# A helical minibinder against a PRC-barrel protein

The starting design is a 75-residue minibinder that rests mainly on its third helix. Its target is a PRC-barrel domain-containing protein from Virgibacillus siamensis, possibly a single domain of it.

Target sequence: MHYLTSTLKTYNIYATDGEMGKIHDLYFDDDKWGLRYVVVDSRKWLPGRRVLLSPASFDSIDSKEAFVKAKEDKETIRNSPKVPEGQPITREVEKSLTGYYGWGRYWTDSLVGGVQPRPYNDVRNEALAKDQIQQEMNLNEETNLDLRSADETMDYKVHADDGKLGHAADLVLDDHYWKMRYLIVESEGLPNENNYYVMDLEDVESVDWFEGDIYVRGSLDSIKQKRSYQAKEDILADL

Starting binder: SRAEQDARDRVEVGMLIVKINRMLKELEAKGVDVSEERRKLEQITRDWNEGKDIRVTRRYAYHLLFLVRKIAREQ

Predicted structure:
């Protein structure tokens, strides 16, 4: 199933024993685009703090009723390490959360942490573990994985080989692998204004986080000859 | 090595401090209240000067850049 991150931010998250709040933002790693945390707007029951959950804690997503079910109850989440508002998610915070919840650590151990984008932590699969080891062996030993938010990437300038295509309008999450799969680009200044284009994230050559620029493979003409959309929601039907 | 990566990160954070300061000046010239963001930049600058853990400082700097971009976008 594919989800627009803008749509996911309208979803309610439920603990086993009640509603916690809506998804406020989604954090992914800047190497594999793997979803690492959702930020829950928990102001109604835990004012003054952010609640973070990994996809490893997701039991189910219901797109028809617009909710996510977590595996934990509210008391477990209430007692989780606190994540201060207005500050970044630091590695120290990530270590505290992963230690508390038993989530894998995507930045160190590829066998357990490197592929934790799927909602499963308690059952071992030897074939999948071997695939995870293979992927980790291809990583640089000194890889500096950072977290980026979906909100952070919105309105980044998107550049094709030969000019500006438009700006980042959304991301598409794949809930099978728990990773961002596609970039939604809104083009500017043409008779097809407000048209959306879909870019596979594998065609993103680089992101300059310092300047807020995304560079994609292909010419403007080649990209614009692909199907365009009037609304982001129409894209999901074709995926 | 770790020392070489830290040196690159220190240069990057120094550039982030300059960039964020320029953005804050532009917002202040428009009359936008960015006093909290200014205080955060001052703390990042102190941490950078004092040689605090540069990877932590880098995350704070990028987070502040994101917050300031969001404020600018809303203008």
């Amino acid at each position: 199933m594919h989800y627009l991150t803008s749509t996911l931010k309208t979803y309610n998250i439920y603990a086993t024993d009640g509603e916690m709040g809506k998804i406020h933002d989604l954090y992914f790693d800047d190497d594999k685009w793997g979803l690492r945390y959702v930020v829950v707007d928990s102001r109604k029951w835990l004012p003054g703090r952010r609640v973070l959950l990994s996809p490893a804690s997701f039991d189910s997503i219901d797109s028809k009723e617009a909710f996510v079910k977590a595996k934990e109850d509210k008391e477990t989440i209430r007692n989780s390490p606190k994540v201060p508002e207005g500050q970044p998610i630091t590695r120290e915070v990530e270590k505290s959360l992963t230690g508390y919840y038993g989530w894998g650590r995507y930045w160190t151990d590829s066998l357990v942490g490197g592929v934790q984008p799927r909602p499963y932590n308690d059952v071992r699969n030897e074939a999948l573990a071997k695939d995870q080891i293979q992927q980790e062996m291809n990583l640089n030993e000194e890889t500096n994985l950072d977290l980026r938010s979906a909100d952070e990437t919105m309105d980044y300038k998107v550049h094709a080989d030969d000019g500006k295509l438009g700006h980042a309008a959304d991301l598409v999450l794949d809930d099978h692998y728990w990773k961002m799969r596609y970039l939604i680009v809104e083009s500017e200044g043409l008779p097809n204004e407000n048209n959306y284009y879909v870019m596979d994230l594998e065609d993103v050559e680089s992101v300059d986080w310092f300047e807020g620029d995304i560079y994609v493979r292909g010419s403007l003409d080649s990209i614009k000859q692909k199907r365009s959309y009037q609304a982001k929601e129409d894209i999901l039907a074709d995926l | 090595s770790r020392a070489e990566q830290d040196a690159r990160d220190r240069v990057e954070v120094g550039m982030l401090i300059v960039k964020i300061n320029r953005m804050l000046k532009e917002l202040e010239a428009k009359g936008v209240d960015v006093s909290e963001e200014r205080r955060k930049l001052e703390q990042i600058t102190r941490d950078w000067n004092e040689g605090k853990d540069i990877r932590v400082t880098r995350r704070y700097a990028y987070h502040l850049l994101f917050l300031v971009r969001k404020i600018a976008r809303e203008q």

All structures and outcomes here are model predictions, not experimental results.

Near the start of helix 3, binder Arg58 and Arg59 form salt bridges with target Asp146, while binder Tyr60 and His63 lie against the target loop around Pro88. Binder Tyr62 packs on target Arg148 and Trp209, and binder Phe66 on target Asp151 and Glu152. Farther along, binder Arg69 hydrogen-bonds to target Tyr156 and the backbone from Trp209 to Glu211, and binder Arg73 pairs with target Asp155.

From helix 1, binder Met15, Leu16 and Lys19 gather around target Phe210, with Lys19 also bridging to target Glu211. Helix 2 contributes Lys40, which hydrogen-bonds to the backbone of target Gly86.

Each round mutates the parent, meaning the best design so far, and is judged against it.

## The start of helix 3

Round 1. What happens when binder arginine 59 is changed to methionine?

Result: Predicted affinity is essentially unchanged, and the starting design remains the parent. Arg59 forms salt bridges with target Glu94 and Asp146, hydrogen-bonds to the backbone of Ile89 and packs on Thr90, but it also lies near the positive Arg91. Methionine gives up the polar bonds and packs on target Pro88 and Thr90, while binder Arg55 now comes close to Arg91. The new packing and altered charge balance may offset the lost bonds, so a salt bridge is not always a net advantage.

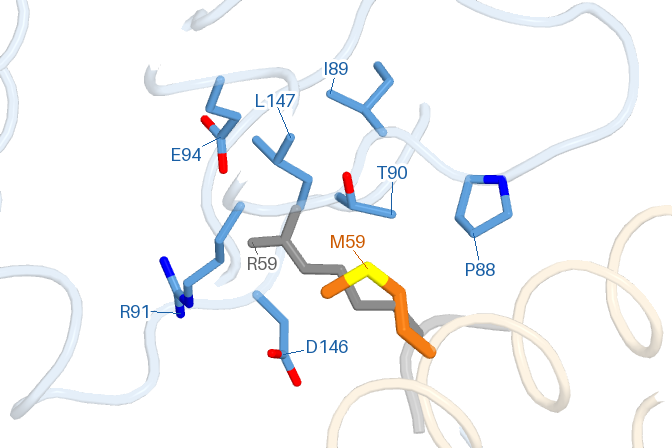
Binder arginine 59 to methionine near target Pro88, Thr90, Arg91, Glu94 and Asp146, with the old side chain gray, the new one orange and target residues blue. These views use one predicted model apiece and draw its polar contacts as dashes; the text follows the consensus of the predictions, so the two can differ.

Round 2. How does the binder fare with arginine 2 to lysine and arginine 58 to proline?

Result: It ranks far worse, and the pair is dropped. Binder Arg2 has no lasting contact with the target, whereas Arg58 pairs with target Asp146, close to Arg148. The mutant cannot be placed on the target with confidence. Proline is the likelier cause, since it has no charge and lacks the backbone NH that a helix uses for hydrogen bonding, but the two mutations are not tested separately.

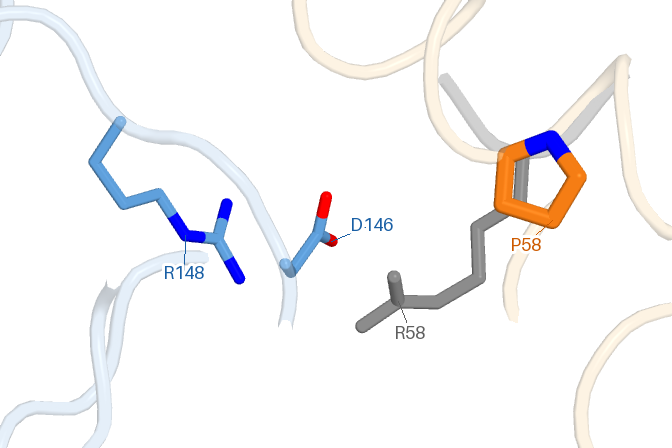
Binder arginine 58 to proline, with target Asp146 and Arg148.

## Helix 1 and both ends of helix 3

Round 3. What follows from binder arginine 2 to asparagine together with methionine 15 to glutamine?

Result: Predicted binding is weaker, so the parent stays. Position 2 makes no steady target contact with either side chain, and Gln15 packs on target Phe210 as Met15 does. A polar amide may suit that aromatic ring less well than methionine, but the contacts do not reveal which mutation is responsible.

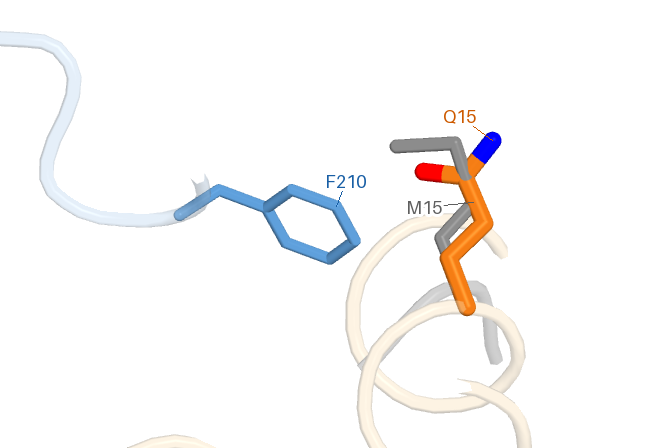
Binder methionine 15 to glutamine beside target Phe210.

Round 4. What is the effect of binder arginine 59 to glutamine with alanine 72 to methionine?

Result: Predicted affinity increases, and this double mutant becomes the parent. Gln59 gives up the arginine's salt bridges and backbone hydrogen bond, packs on target Pro88 and Thr90, and no longer puts a positive charge beside target Arg91. Near the far end of helix 3, neither Ala72 nor Met72 touches the target consistently.

Methionine at 59 makes the same contacts in round 1 without a gain, so relief of repulsion is not a sufficient explanation. The benefit could come from glutamine's polarity, an indirect effect of Met72, or both.

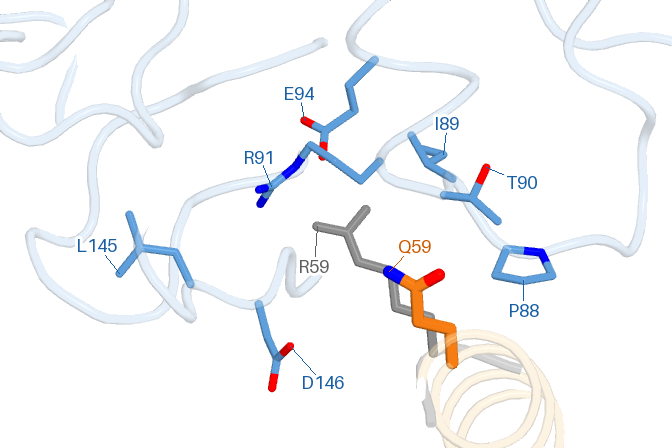
Binder arginine 59 to glutamine among target Pro88, Thr90, Arg91, Glu94 and Asp146.

Round 5. How does binder methionine 15 to lysine compare with the new parent?

Result: The mutant ranks better and takes over as parent, carrying Lys15, Gln59 and Met72. Lysine packs on target Phe210 just as methionine does, and binder Arg55 comes near target Arg91, a like-charge approach that would hardly help. The contacts therefore leave the gain unexplained. One possibility is that lysine lays its flexible carbon chain on the ring while its positive tip suits the acidic surroundings, which include target Glu211.

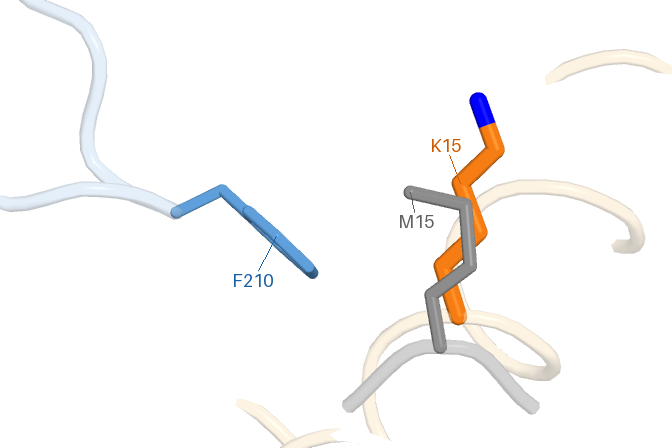
Binder methionine 15 to lysine against target Phe210.

## The central face of helix 3

Round 6. What does binder tyrosine 62 to glutamate do?

Result: The mutation is expected to reduce affinity sharply and is not kept. In the parent, Tyr62 packs on target Arg148, Trp209 and Phe210; with glutamate, no reliable binding arrangement emerges. A negative charge might seem a good partner for Arg148, but glutamate probably cannot replace the broad ring surface that meets both the arginine and its aromatic neighbours.

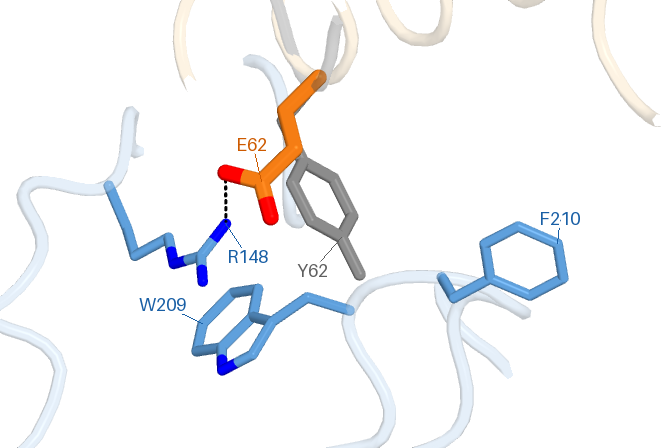
Binder tyrosine 62 to glutamate, with target Arg148, Trp209 and Phe210.

Round 7. And what about binder tyrosine 62 to tryptophan?

Result: Predicted affinity decreases, though less severely, and Tyr62 stays. Tryptophan retains the packing on target Arg148, Trp209 and Phe210, and binder Gln59 gains a hydrogen bond to the backbone of target Arg91. No lost contact accounts for the decline. The larger ring may fit less comfortably, or the tyrosine hydroxyl may matter.

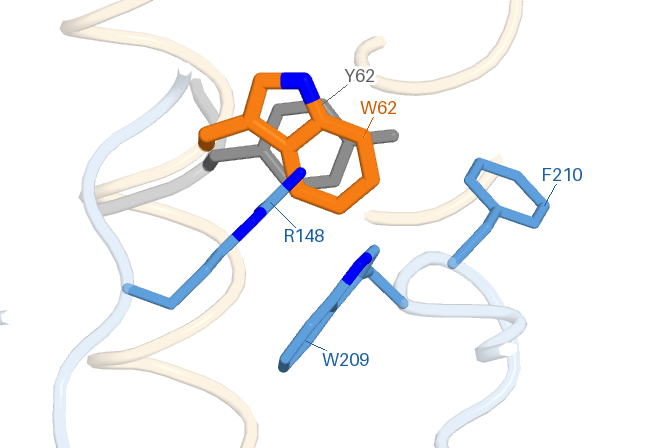
Binder tyrosine 62 to tryptophan beside target Arg148, Trp209 and Phe210.

Round 8. One helical turn along, what comes of binder phenylalanine 66 to leucine?

Result: Predicted binding is much weaker, and the parent is retained. Phe66 lies across target Asp151 and Glu152, whereas leucine reaches only Glu152. Binder Tyr62 also loses its packing on target Arg148, and binder Arg55 moves away from target Arg91. Although both side chains are hydrophobic, the flat ring seems to cover this patch better and may help seat the neighbouring tyrosine.

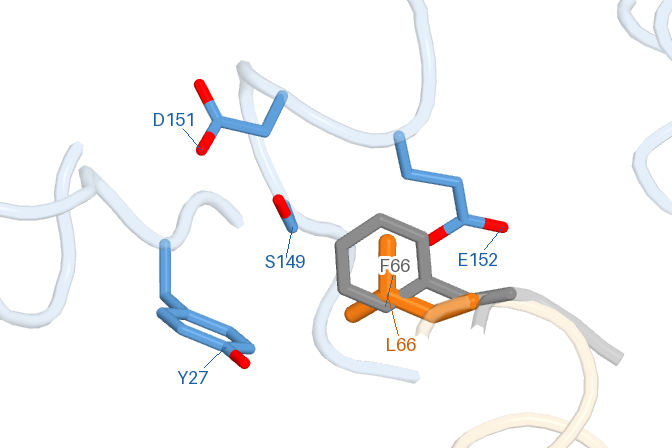
Binder phenylalanine 66 to leucine near target Ser149, Asp151 and Glu152.

Round 9. How does the design respond to binder arginine 58 to lysine?

Result: It ranks worse, so Arg58 stays. The salt bridge to target Asp146 shrinks to a glancing contact. Binder His63 picks up target Gly86, but Tyr62 again loses target Arg148. Positive charge alone is apparently not enough: arginine's longer reach and broad guanidinium group probably hold the aspartate better, even with Arg148 close by.

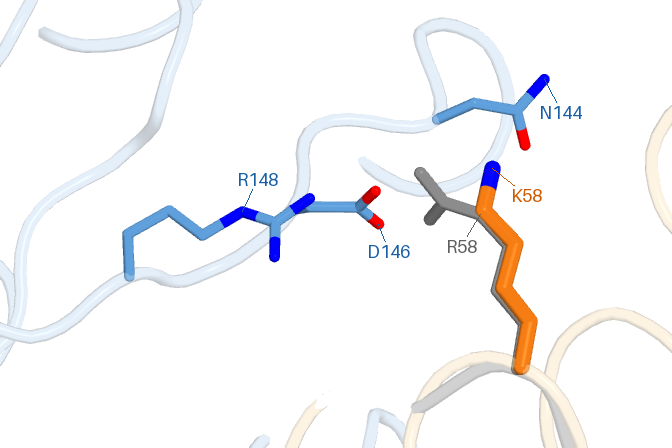
Binder arginine 58 to lysine, with target Asn144, Asp146 and Arg148.

Round 10. What happens with binder tyrosine 62 to isoleucine?

Result: Predicted affinity decreases steeply, and the mutation is discarded. Ile62 only grazes target Asp146 and Arg148 and no longer packs on Trp209 or Phe210. New hydrogen bonds from binder Gln59 and Arg73 to the backbone of target Arg91 and Asp151, respectively, do not make up for it. A short, branched side chain seems unable to span the space that tyrosine fills.

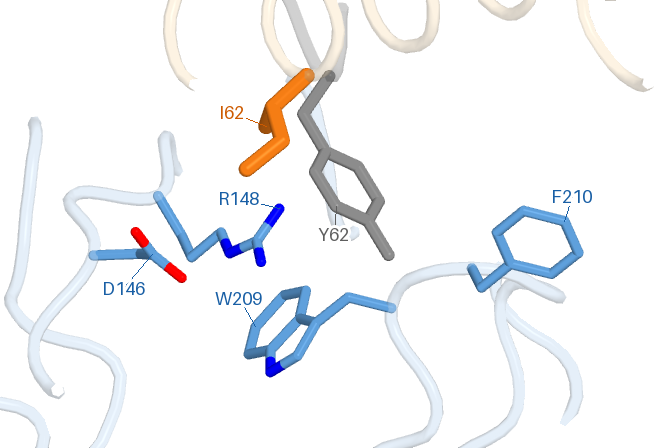
Binder tyrosine 62 to isoleucine among target Asp146, Arg148, Trp209 and Phe210.

Round 11. What if binder arginine 58 to glutamate is combined with phenylalanine 66 to leucine?

Result: The combination ranks far worse and is set aside. The binder adopts a different pose, in which Glu58 has no stable partner and Leu66 packs on target Asp162 instead of Asp151 and Glu152. In the original pose, glutamate would face target Asp146 with a like charge, which may encourage the move. Leu66 is already very costly alone, however, so the glutamate's share is unknown.

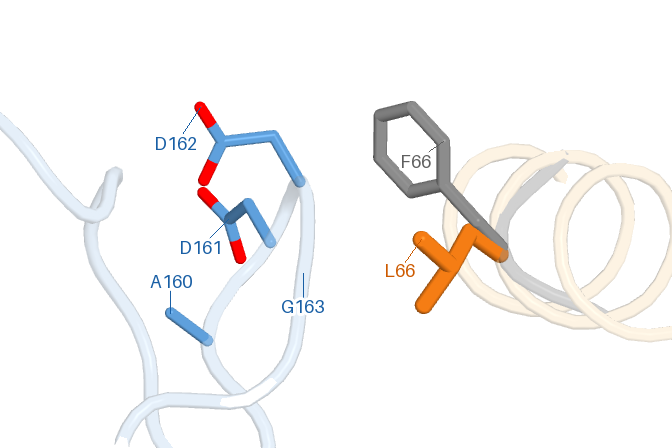
Binder phenylalanine 66 to leucine near target Asp161, Asp162 and Gly163, with the old binder laid onto the new pose.

## Around the target's Trp209 and Phe210 loop

Round 12. What is the outcome of binder lysine 15 to isoleucine?

Result: This mutation is expected to reduce affinity greatly, and Lys15 stays. Isoleucine still packs on target Phe210, but binder Tyr62 loses target Arg148 while His63 gains target Gly86, suggesting a shift in how the binder sits. Hydrophobicity is evidently not all this position needs. The lost charge or the stiffer, branched shape could be at fault.

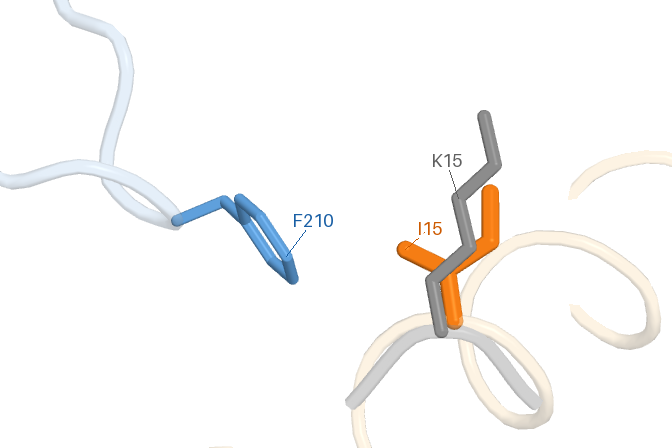
Binder lysine 15 to isoleucine next to target Phe210.

Round 13. How do binder lysine 19 to arginine and leucine 65 to arginine perform together?

Result: Predicted binding is far weaker, and neither is carried forward. Arg19 keeps the lysine's packing on target Phe210 and its salt bridge to Glu211. Leu65 only brushes target Trp209 and Phe210, whereas Arg65 bonds to their backbone, packs on Phe210 and forms a salt bridge with Glu152.

Meanwhile, binder Arg69 loses its hydrogen bonds to target Tyr156 and the Trp209 backbone, and binder Tyr62 loses target Arg148. Arg65 may be competing with Arg69 for the same loop, trading established contacts for new ones, although an effect of Arg19 cannot be excluded.

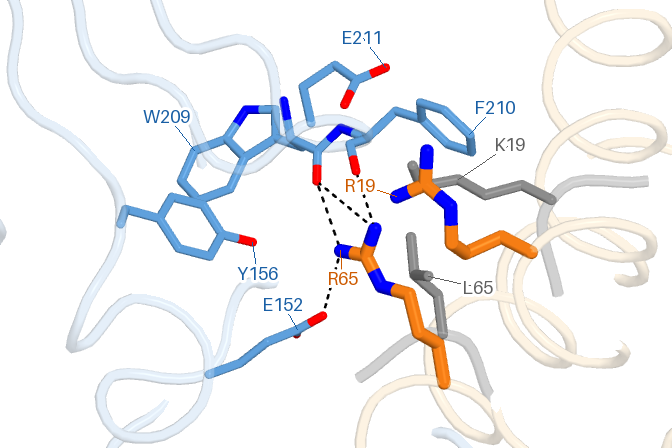
Binder leucine 65 to arginine and lysine 19 to arginine, with target Glu152, Tyr156, Trp209, Phe210 and Glu211.

Round 14. What do binder lysine 15 to arginine and tyrosine 62 to phenylalanine produce?

Result: Predicted affinity decreases markedly, leaving the parent in place. Arg15 still packs on target Phe210, but Phe62 keeps only Trp209, losing Arg148 and Phe210. Binder Arg73 also loses its salt bridge to target Asp155, while His63 gains target Gly86. The tyrosine hydroxyl may help position the ring, but the bulkier arginine at 15 could also disturb the fit.

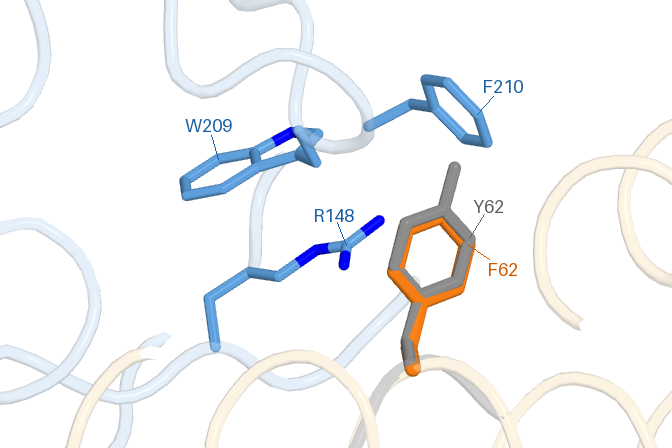
Binder tyrosine 62 to phenylalanine beside target Arg148, Trp209 and Phe210.

Round 15. What follows from binder glutamine 59 to phenylalanine with arginine 69 to tryptophan?

Result: The design ranks much worse and is not kept. In the parent, Gln59 rests on target Pro88, and Arg69 hydrogen-bonds to target Tyr156 and the backbone of Trp209 and Phe210. The mutant has no dependable pose. Tryptophan could hardly reproduce the arginine's spread of hydrogen bonds, which makes it a plausible cause, but Phe59 is never tested alone.

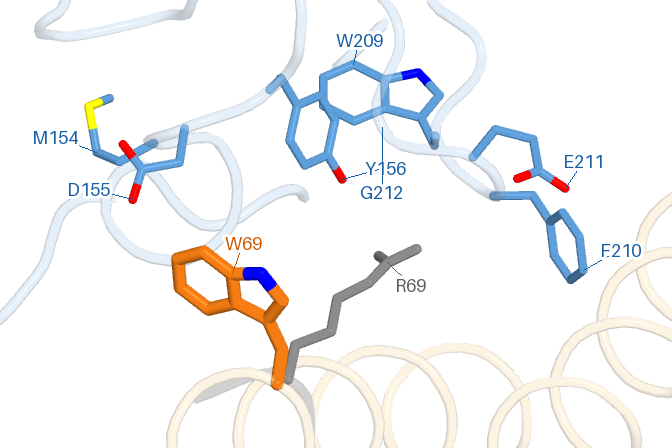
Binder arginine 69 to tryptophan near target Tyr156, Trp209, Phe210 and Glu211.

Round 16. How does binder leucine 16 to methionine fare alongside tyrosine 62 to glutamate?

Result: Predicted binding is much weaker, and the parent stands. Leu16 packs on target Phe210 in the parent, next to the patch covered by Tyr62, but the mutant's placement is too uncertain to assign contacts. Glu62 alone gives the same outcome in round 6. Met16 thus fails to rescue it, and its own effect remains unknown.

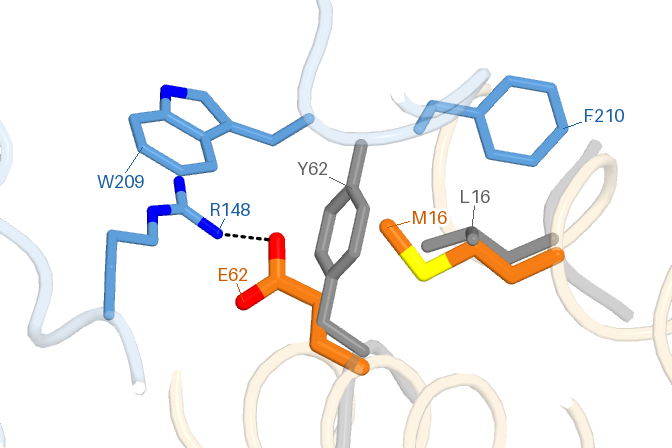
Binder tyrosine 62 to glutamate and leucine 16 to methionine, with target Arg148, Trp209 and Phe210.

## The resulting interface

The best design overall comes from round 5. It carries methionine 15 to lysine, arginine 59 to glutamine and alanine 72 to methionine. It ranks far better than the starting design, and its interface is predicted with confidence.

Final binder: SRAEQDARDRVEVGKLIVKINRMLKELEAKGVDVSEERRKLEQITRDWNEGKDIRVTRQYAYHLLFLVRKIMREQ

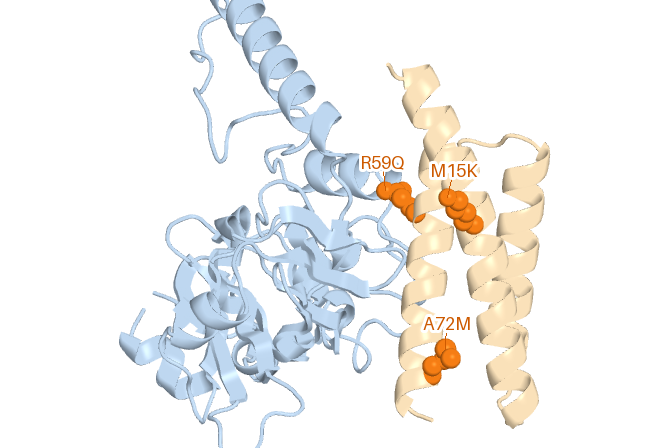
The whole final complex, with the target pale blue, the binder pale orange and the mutated side chains at binder positions 15, 59 and 72 as orange spheres.

## What this target wants from a binder

The predictions favor a helix with two aromatic anchors: tyrosine at binder position 62, spanning target Arg148, Trp209 and Phe210, and phenylalanine at 66, across target Asp151 and Glu152. Arginines flank them, with position 58 pairing with target Asp146, position 69 bonding to Tyr156 and the Trp209 and Phe210 backbone, and position 73 meeting Asp155. Of these arginines, only 58 is tested by a single mutation.

At target Phe210, the predictions favor lysine at binder position 15 over methionine or isoleucine, alongside the original Leu16 and Lys19. Beside target Pro88, binder position 59 can do without a positive charge, and the best combination has glutamine there with methionine at 72.

The predictions argue against small or acidic replacements for the anchors, tryptophan at 62, lysine at 58 and isoleucine at 15. Proline or glutamate at 58, arginine at 65 and tryptophan at 69 are also suspect, though each appears only with another mutation. Above all, the predictions favor keeping the existing anchors seated over adding contacts that displace them.